How does a small helical protein hold on to a surface made mostly of loops? On the plasmid replication, integration and excision activator from Streptosporangiales, the site mixes aromatic rings, methionine and prolines with charged side chains and exposed backbone. A binder has to cover the greasy parts without stranding the polar ones.

The target sequence: MGIQGRIPVEFGQVFPHGVYATGQAEPLTNFDTKRQEIDKDTGLPVWVVDVYDADPAAKHKASAIRVRVIARECPVLPEPVMGPFRPVEFTGMTVTPYVEVSGKNPQGEPITRIAYSYRATGVQAPNTPAAGRGGARPAAGKDAA

The starting minibinder: GLKDYSKEERKKMRRFGREVLKELKRTGDVKKARKLGKKLAKKYKLPEKFTEYMAEQLKQMKNGNPPLFSLAIRYYFNQ

Predicted starting complex, target first:
Amino acid sequence: MGIQGRIPVEFGQVFPHGVYATGQAEPLTNFDTKRQEIDKDTGLPVWVVDVYDADPAAKHKASAIRVRVIARECPVLPEPVMGPFRPVEFTGMTVTPYVEVSGKNPQGEPITRIAYSYRATGVQAPNTPAAGRGGARPAAGKDAA
Amino acid sequence: GLKDYSKEERKKMRRFGREVLKELKRTGDVKKARKLGKKLAKKYKLPEKFTEYMAEQLKQMKNGNPPLFSLAIRYYFNQ
Repeated sequence: MGIQGRIPVEFGQVFPHGVYATGQAEPLTNFDTKRQEIDKDTGLPVWVVDVYDADPAAKHKASAIRVRVIARECPVLPEPVMGPFRPVEFTGMTVTPYVEVSGKNPQGEPITRIAYSYRATGVQAPNTPAAGRGGARPAAGKDAA
Repeated sequence: GLKDYSKEERKKMRRFGREVLKELKRTGDVKKARKLGKKLAKKYKLPEKFTEYMAEQLKQMKNGNPPLFSLAIRYYFNQ
């Protein structure tokens, strides 16, 4: 069973090389109704941030990755640090596994794989001191002597 | 995109990318990477649009950032 619930993950485990947005966050709009989607678990609006994985080895998967951000207000993304590239990290991340069907084999059986959809509850600049050990230097602790 | 360039041009552009990336990883110094990039652009006679794009990216880069440099090259080829 691959499609069940939202599984908490850490941003740095999923994107160890970081990600960059090349645009703003936008509302996730239902095609038919033209209304912004509401997250049924929380009742909060859903926003979309499309990002590129900075992993040098990622070719096709470095194409835009959609992250759904569940928040009352539209996330404010950090300013670009080079060209169009806005460095972002996601907080409160979850992944939802699902079965992706891409066709049929010669025997007529579905070709399937496990894929993941990404959600977050916040967006921040990289290396925020409160985000964890990886980006924050405890220099305040050392210098506080 | 990639289709705008010959196979030979793409080979030189990729070589440029690998060499500048190596310099960024080795030194973390954007100024050294920019200087090397100018040298390699002349040496390989790189396409003007690519050279201008990469020069602008390295000019704007405040600190060495190898993953971002690699992304900038991939982004250029996918546009």

All structures and binding outcomes here are computational predictions, and none has been measured.

What happens with R18E/P67D? Binder R18, in helix 1, makes no lasting target contact, while P67, in helix 4, rests against target A54. The variant is predicted to bind more tightly and becomes the best design so far. D67 keeps that contact and hydrogen-bonds to target H17, and binder K62 now meets target V81. E18 stays clear. The new bond is a plausible cause, though neither replacement is tested alone.

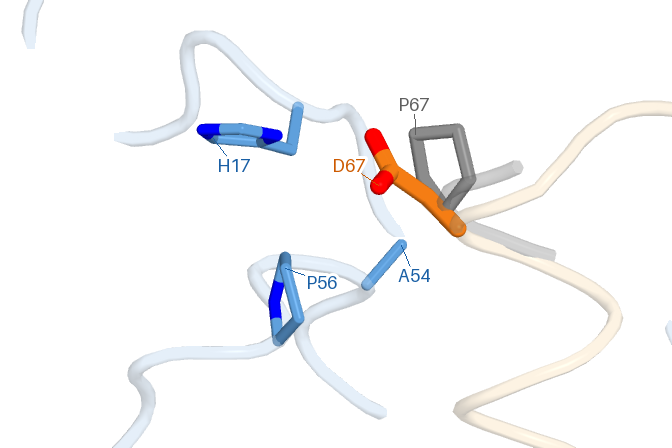
P67D near target H17, A54 and P56, with the old side chain gray, the new one orange and target residues blue. The close-ups each come from a single predicted structure, whose polar contacts are dashed; the description keeps to bonds found in a majority of the models.

What about N63E, at a binder loop position with no steady hold on the target? The modelled interaction is essentially unchanged, so N63 stays for now. Glutamate finds no partner either, and binder K62 loses touch with target V81 at no evident cost.

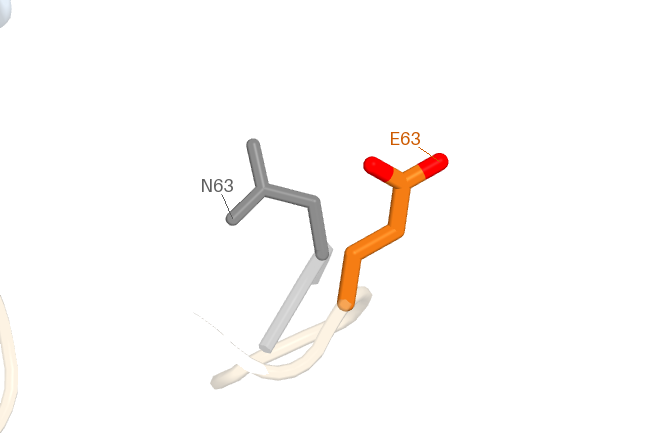
N63E, with no target residue close enough to draw.

How does R74E fare? In binder helix 4, R74 hydrogen-bonds to the backbone of target D53. Reversing its charge is expected to hurt. E74 lies against target K59 instead, but glutamate cannot donate a hydrogen bond to a backbone carbonyl, which probably explains the loss.

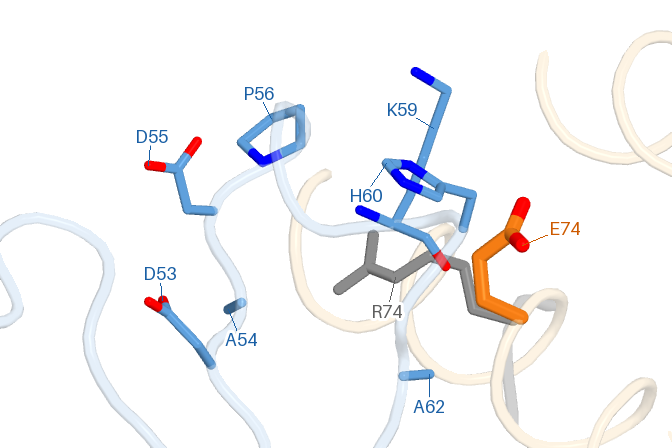
R74E beside target D53 through P56, K59, H60 and A62.

And Q60M/R74V? Both binder residues hydrogen-bond to target backbone: Q60, in helix 3, at G83, and R74 at D53. This variant ranks far worse, with no reliable binding arrangement. Neither new side chain can supply those bonds, a likely problem, although the blame cannot be divided.

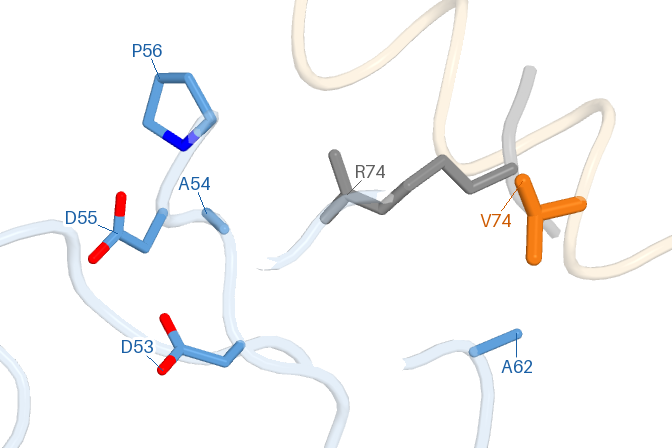
R74V near target D53 through P56 and A62.

What does Q60L/Y75S do? It replaces the binder's partner for target G83 along with Y75, which lies against target T22, Y52 and F85. Predicted binding is much weaker, and the model cannot place the binder with confidence. Leucine lacks the amide and serine lacks the ring; either loss could matter.

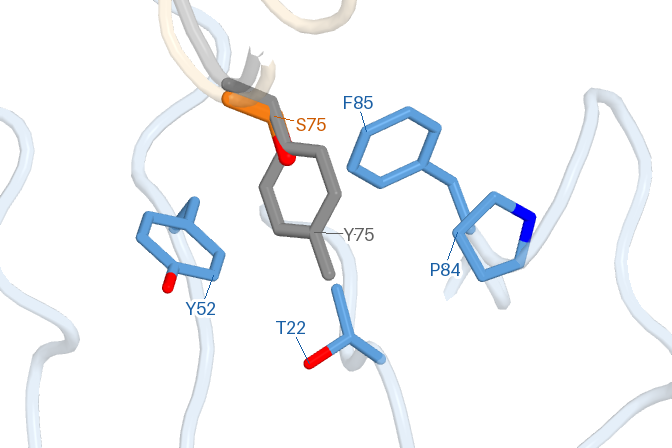
Y75S with target T22, Y52, P84 and F85.

How about Q60M/L68N? Alongside the G83 bond, this involves binder L68, which nestles among target Y20, M82 and F85. The design is predicted to bind far worse, and its placement is uncertain. A polar amide probably suits that greasy patch poorly, but Q60M may also contribute.

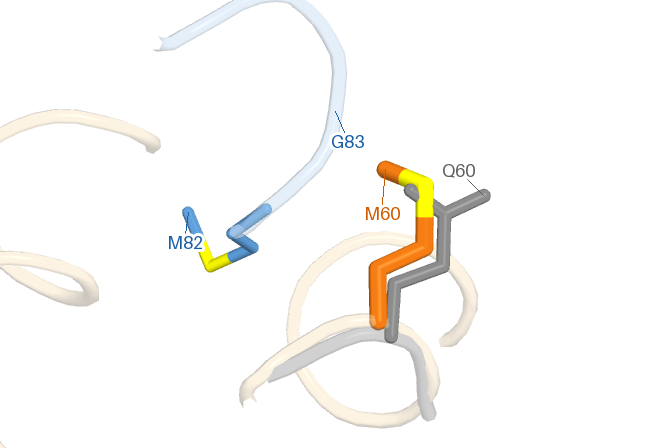
Q60M near target M82 and G83, with the variant laid onto the earlier design's pose.

Where does L71D/R74A lead? Binder L71 touches target Y20, Y52 and F85, and R74 bonds to the D53 backbone. The modelled interaction gets much weaker, leaving no trustworthy complex. Burying a carboxylate among aromatic rings should be costly, and alanine also gives up arginine's hydrogen bond.

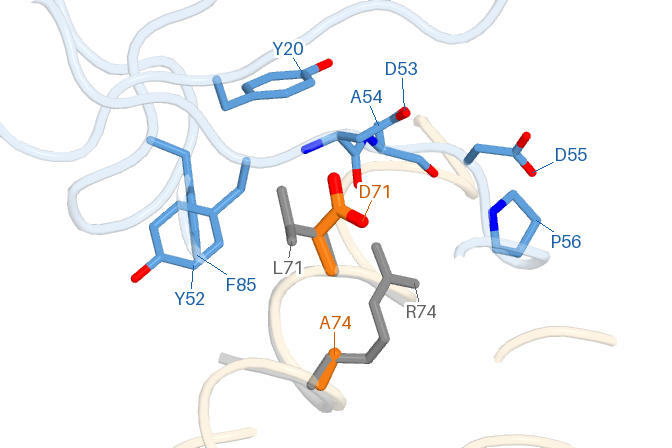
L71D/R74A on the earlier design's pose, near target Y20, Y52 through P56 and F85.

What comes of S70P/L71Y? Binder S70 has no persistent target contact, while its neighbor L71 sits against those same rings. The pair ranks far worse and yields no convincing placement. Proline may distort helix 4, tyrosine may be too bulky, or both.

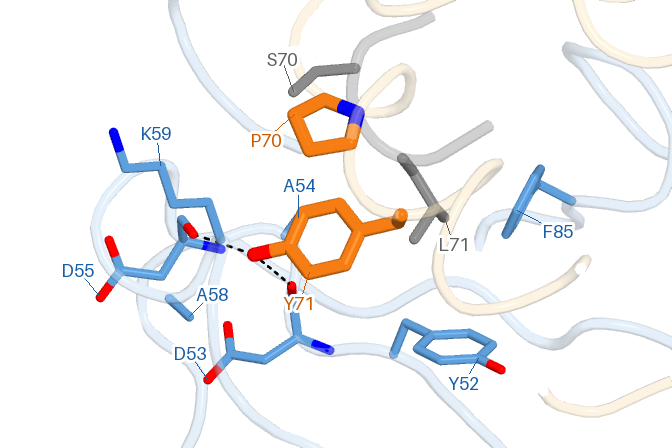
S70P/L71Y near target Y52 through D55, A58, K59 and F85.

Does L21A matter? This leucine in binder helix 1 has no steady contact with the target. The variant is predicted to bind better, and A21 is carried forward. Alanine makes no lasting contact either, so the interface offers no explanation; an effect on the binder's own fold is one possibility.

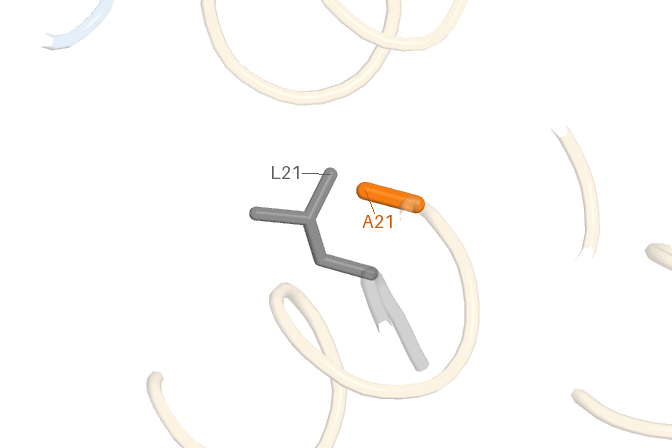
L21A, with no target residue within drawing range.

What about Q57M/N63E? Binder Q57, in helix 3, leans on target M82, and N63 only grazes V81. The modelled interaction gets stronger, and both replacements join the best design so far. M57 stretches across target M82, G83 and P84, while E63 has no regular partner. Since N63E was neutral earlier, methionine's broader nonpolar contact is the likelier cause, though it is never tested alone.

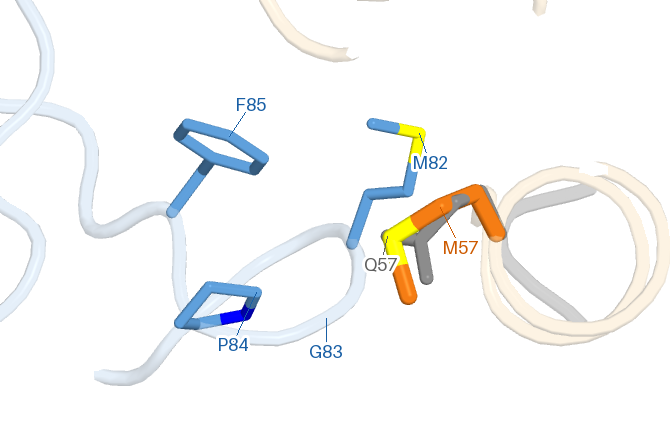
Q57M beside target M82, G83, P84 and F85.

How does L2R/K25E turn out? Neither binder L2, in the opening loop, nor K25, in helix 1, consistently touches the target. The variant is predicted to bind far more weakly, with no dependable docking position. The old contacts give no clue why.

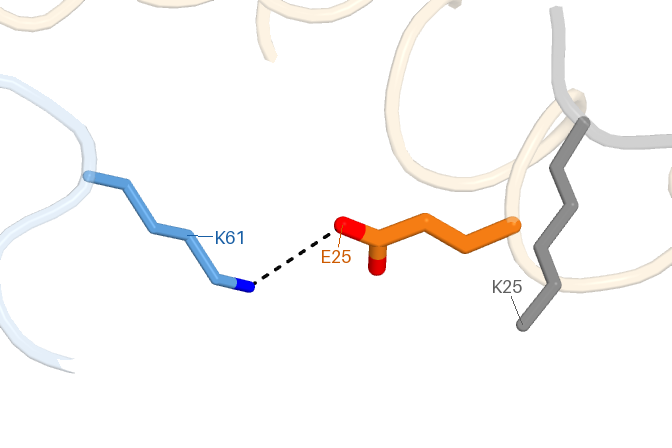
K25E with target K61.

What happens with L68Y alone? The binder's leucine contacts target Y20, M82 and F85. Tyrosine is expected to hurt badly. It touches Y20, V81 and M82 but leaves F85. Binder N65 loses its bond to target Y20, and D67 loses H17 and A54. New contacts, from binder Y75 to target P84 and N78 to Y52, do not compensate. The larger ring seems to shift the whole interface.

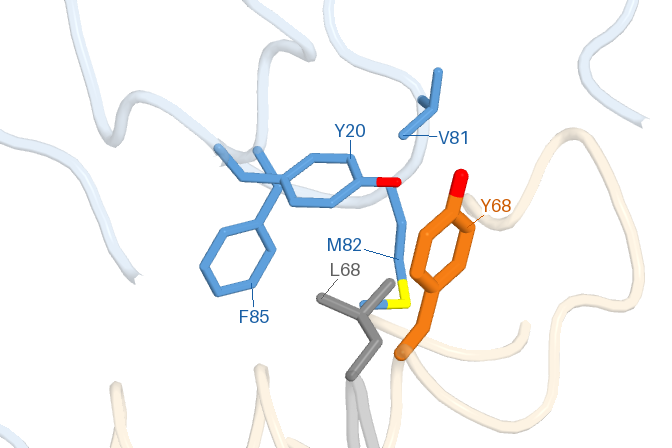
L68Y among target Y20, V81, M82 and F85.

And R14F/K25E? Both positions lie in binder helix 1, without stable target contacts. The result ranks far worse, and the binder's position is unresolved. Again the contacts do not explain it, though both replacements remove positive charge.

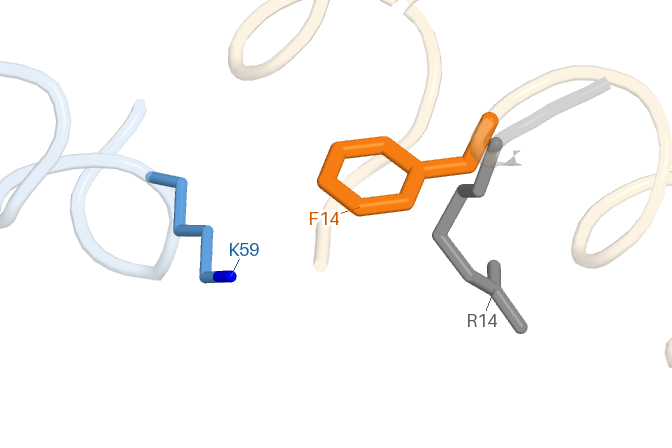
R14F near target K59, with the variant laid onto the earlier design's pose.

What does N78S change? Near the end of binder helix 4, N78 hydrogen-bonds to the backbone of target A62. Predicted binding stays about the same, and asparagine is retained. The shorter serine merely brushes A62, suggesting that this peripheral bond adds little.

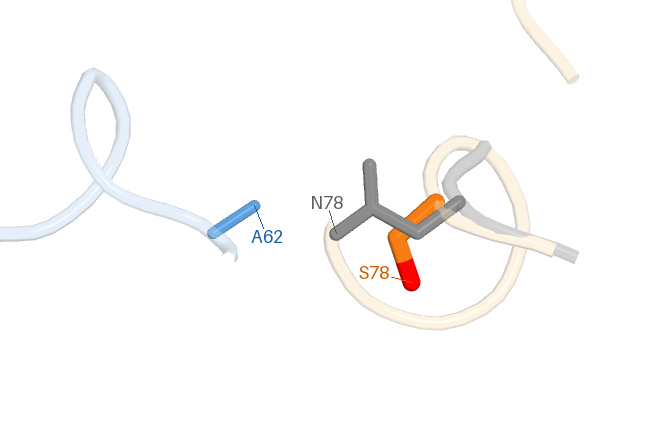
N78S next to target A62.

How does M61I fare? This binder loop methionine rests on target M82. The variant is predicted to bind much worse. Isoleucine still touches M82, but binder D67 loses its bond to target H17 and L71 leaves A54. As with L68Y, binder Y75 picks up target P84 and N78 bonds to Y52. A stiffer, branched side chain may force a similar shift.

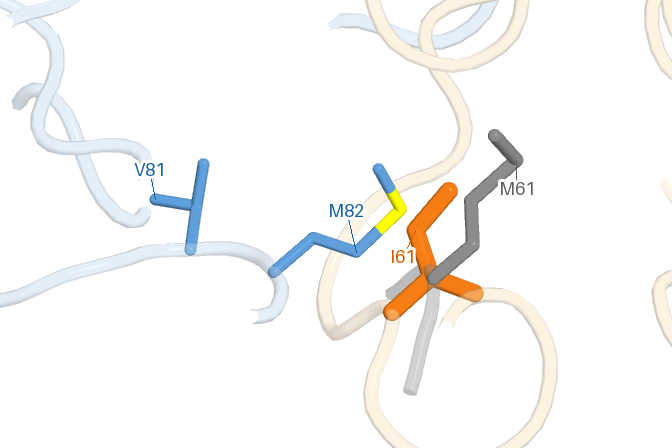
M61I beside target V81 and M82.

What about K22E/K25E, at lysines in binder helix 1 that lack steady target contacts? The variant ranks about level and is not kept. Neither glutamate engages the target. K25E is thus tolerated here, which casts suspicion on L2R and R14F in the earlier pairs, although combined effects remain possible.

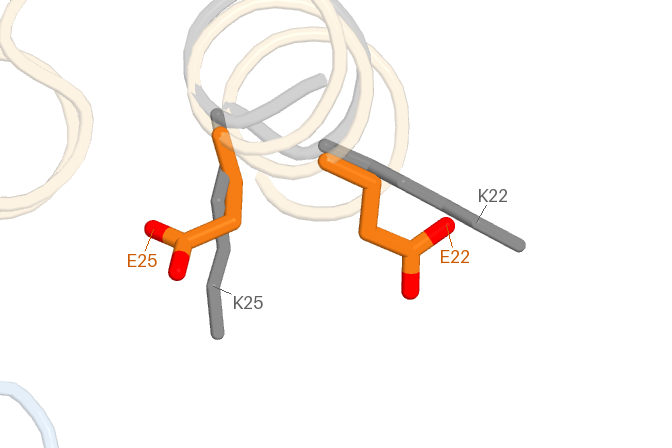
K22E/K25E, with no target residue near enough to show.

The best design overall carries R18E/L21A/Q57M/N63E/P67D. It is predicted to bind far better than the start, with a confidently modelled interface.

Its sequence: GLKDYSKEERKKMRRFGEEVAKELKRTGDVKKARKLGKKLAKKYKLPEKFTEYMAEMLKQMKEGNPDLFSLAIRYYFNQ

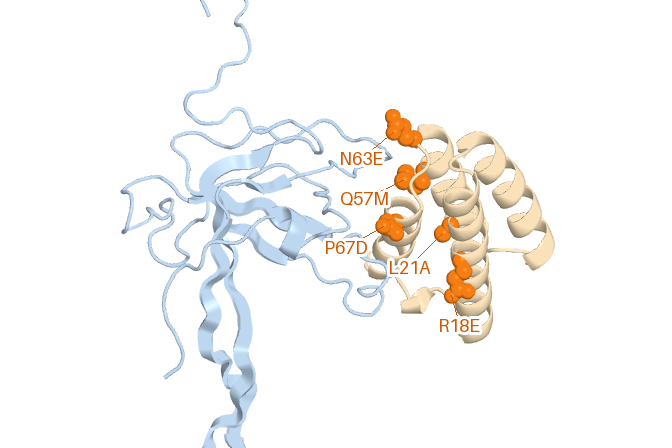
The final complex, with the target pale blue, the binder pale orange and side chains that differ from the start as orange spheres.

So what does this target want? The predictions favor a closely fitted hydrophobic center: binder L68, L71, A72 and Y75 over the patch formed by target Y20, Y52 and F85, with flexible methionines at 57 and 61 against target M82. Around it they favor hydrogen-bonding side chains: binder Q60 and R74 reaching the backbone of target G83 and D53, N65 reaching Y20, and D67 reaching H17. Support is most direct for L68, M61 and R74, each replaced alone; positions 63 and 78 look more forgiving.

They argue against a bulky ring at binder position 68, isoleucine at 61 and negative charge at 74. Paired replacements also caution against polar groups in the center, proline within helix 4 and a nonpolar residue at 60. Even positions away from the interface deserve checking, since they can move predicted binding in either direction.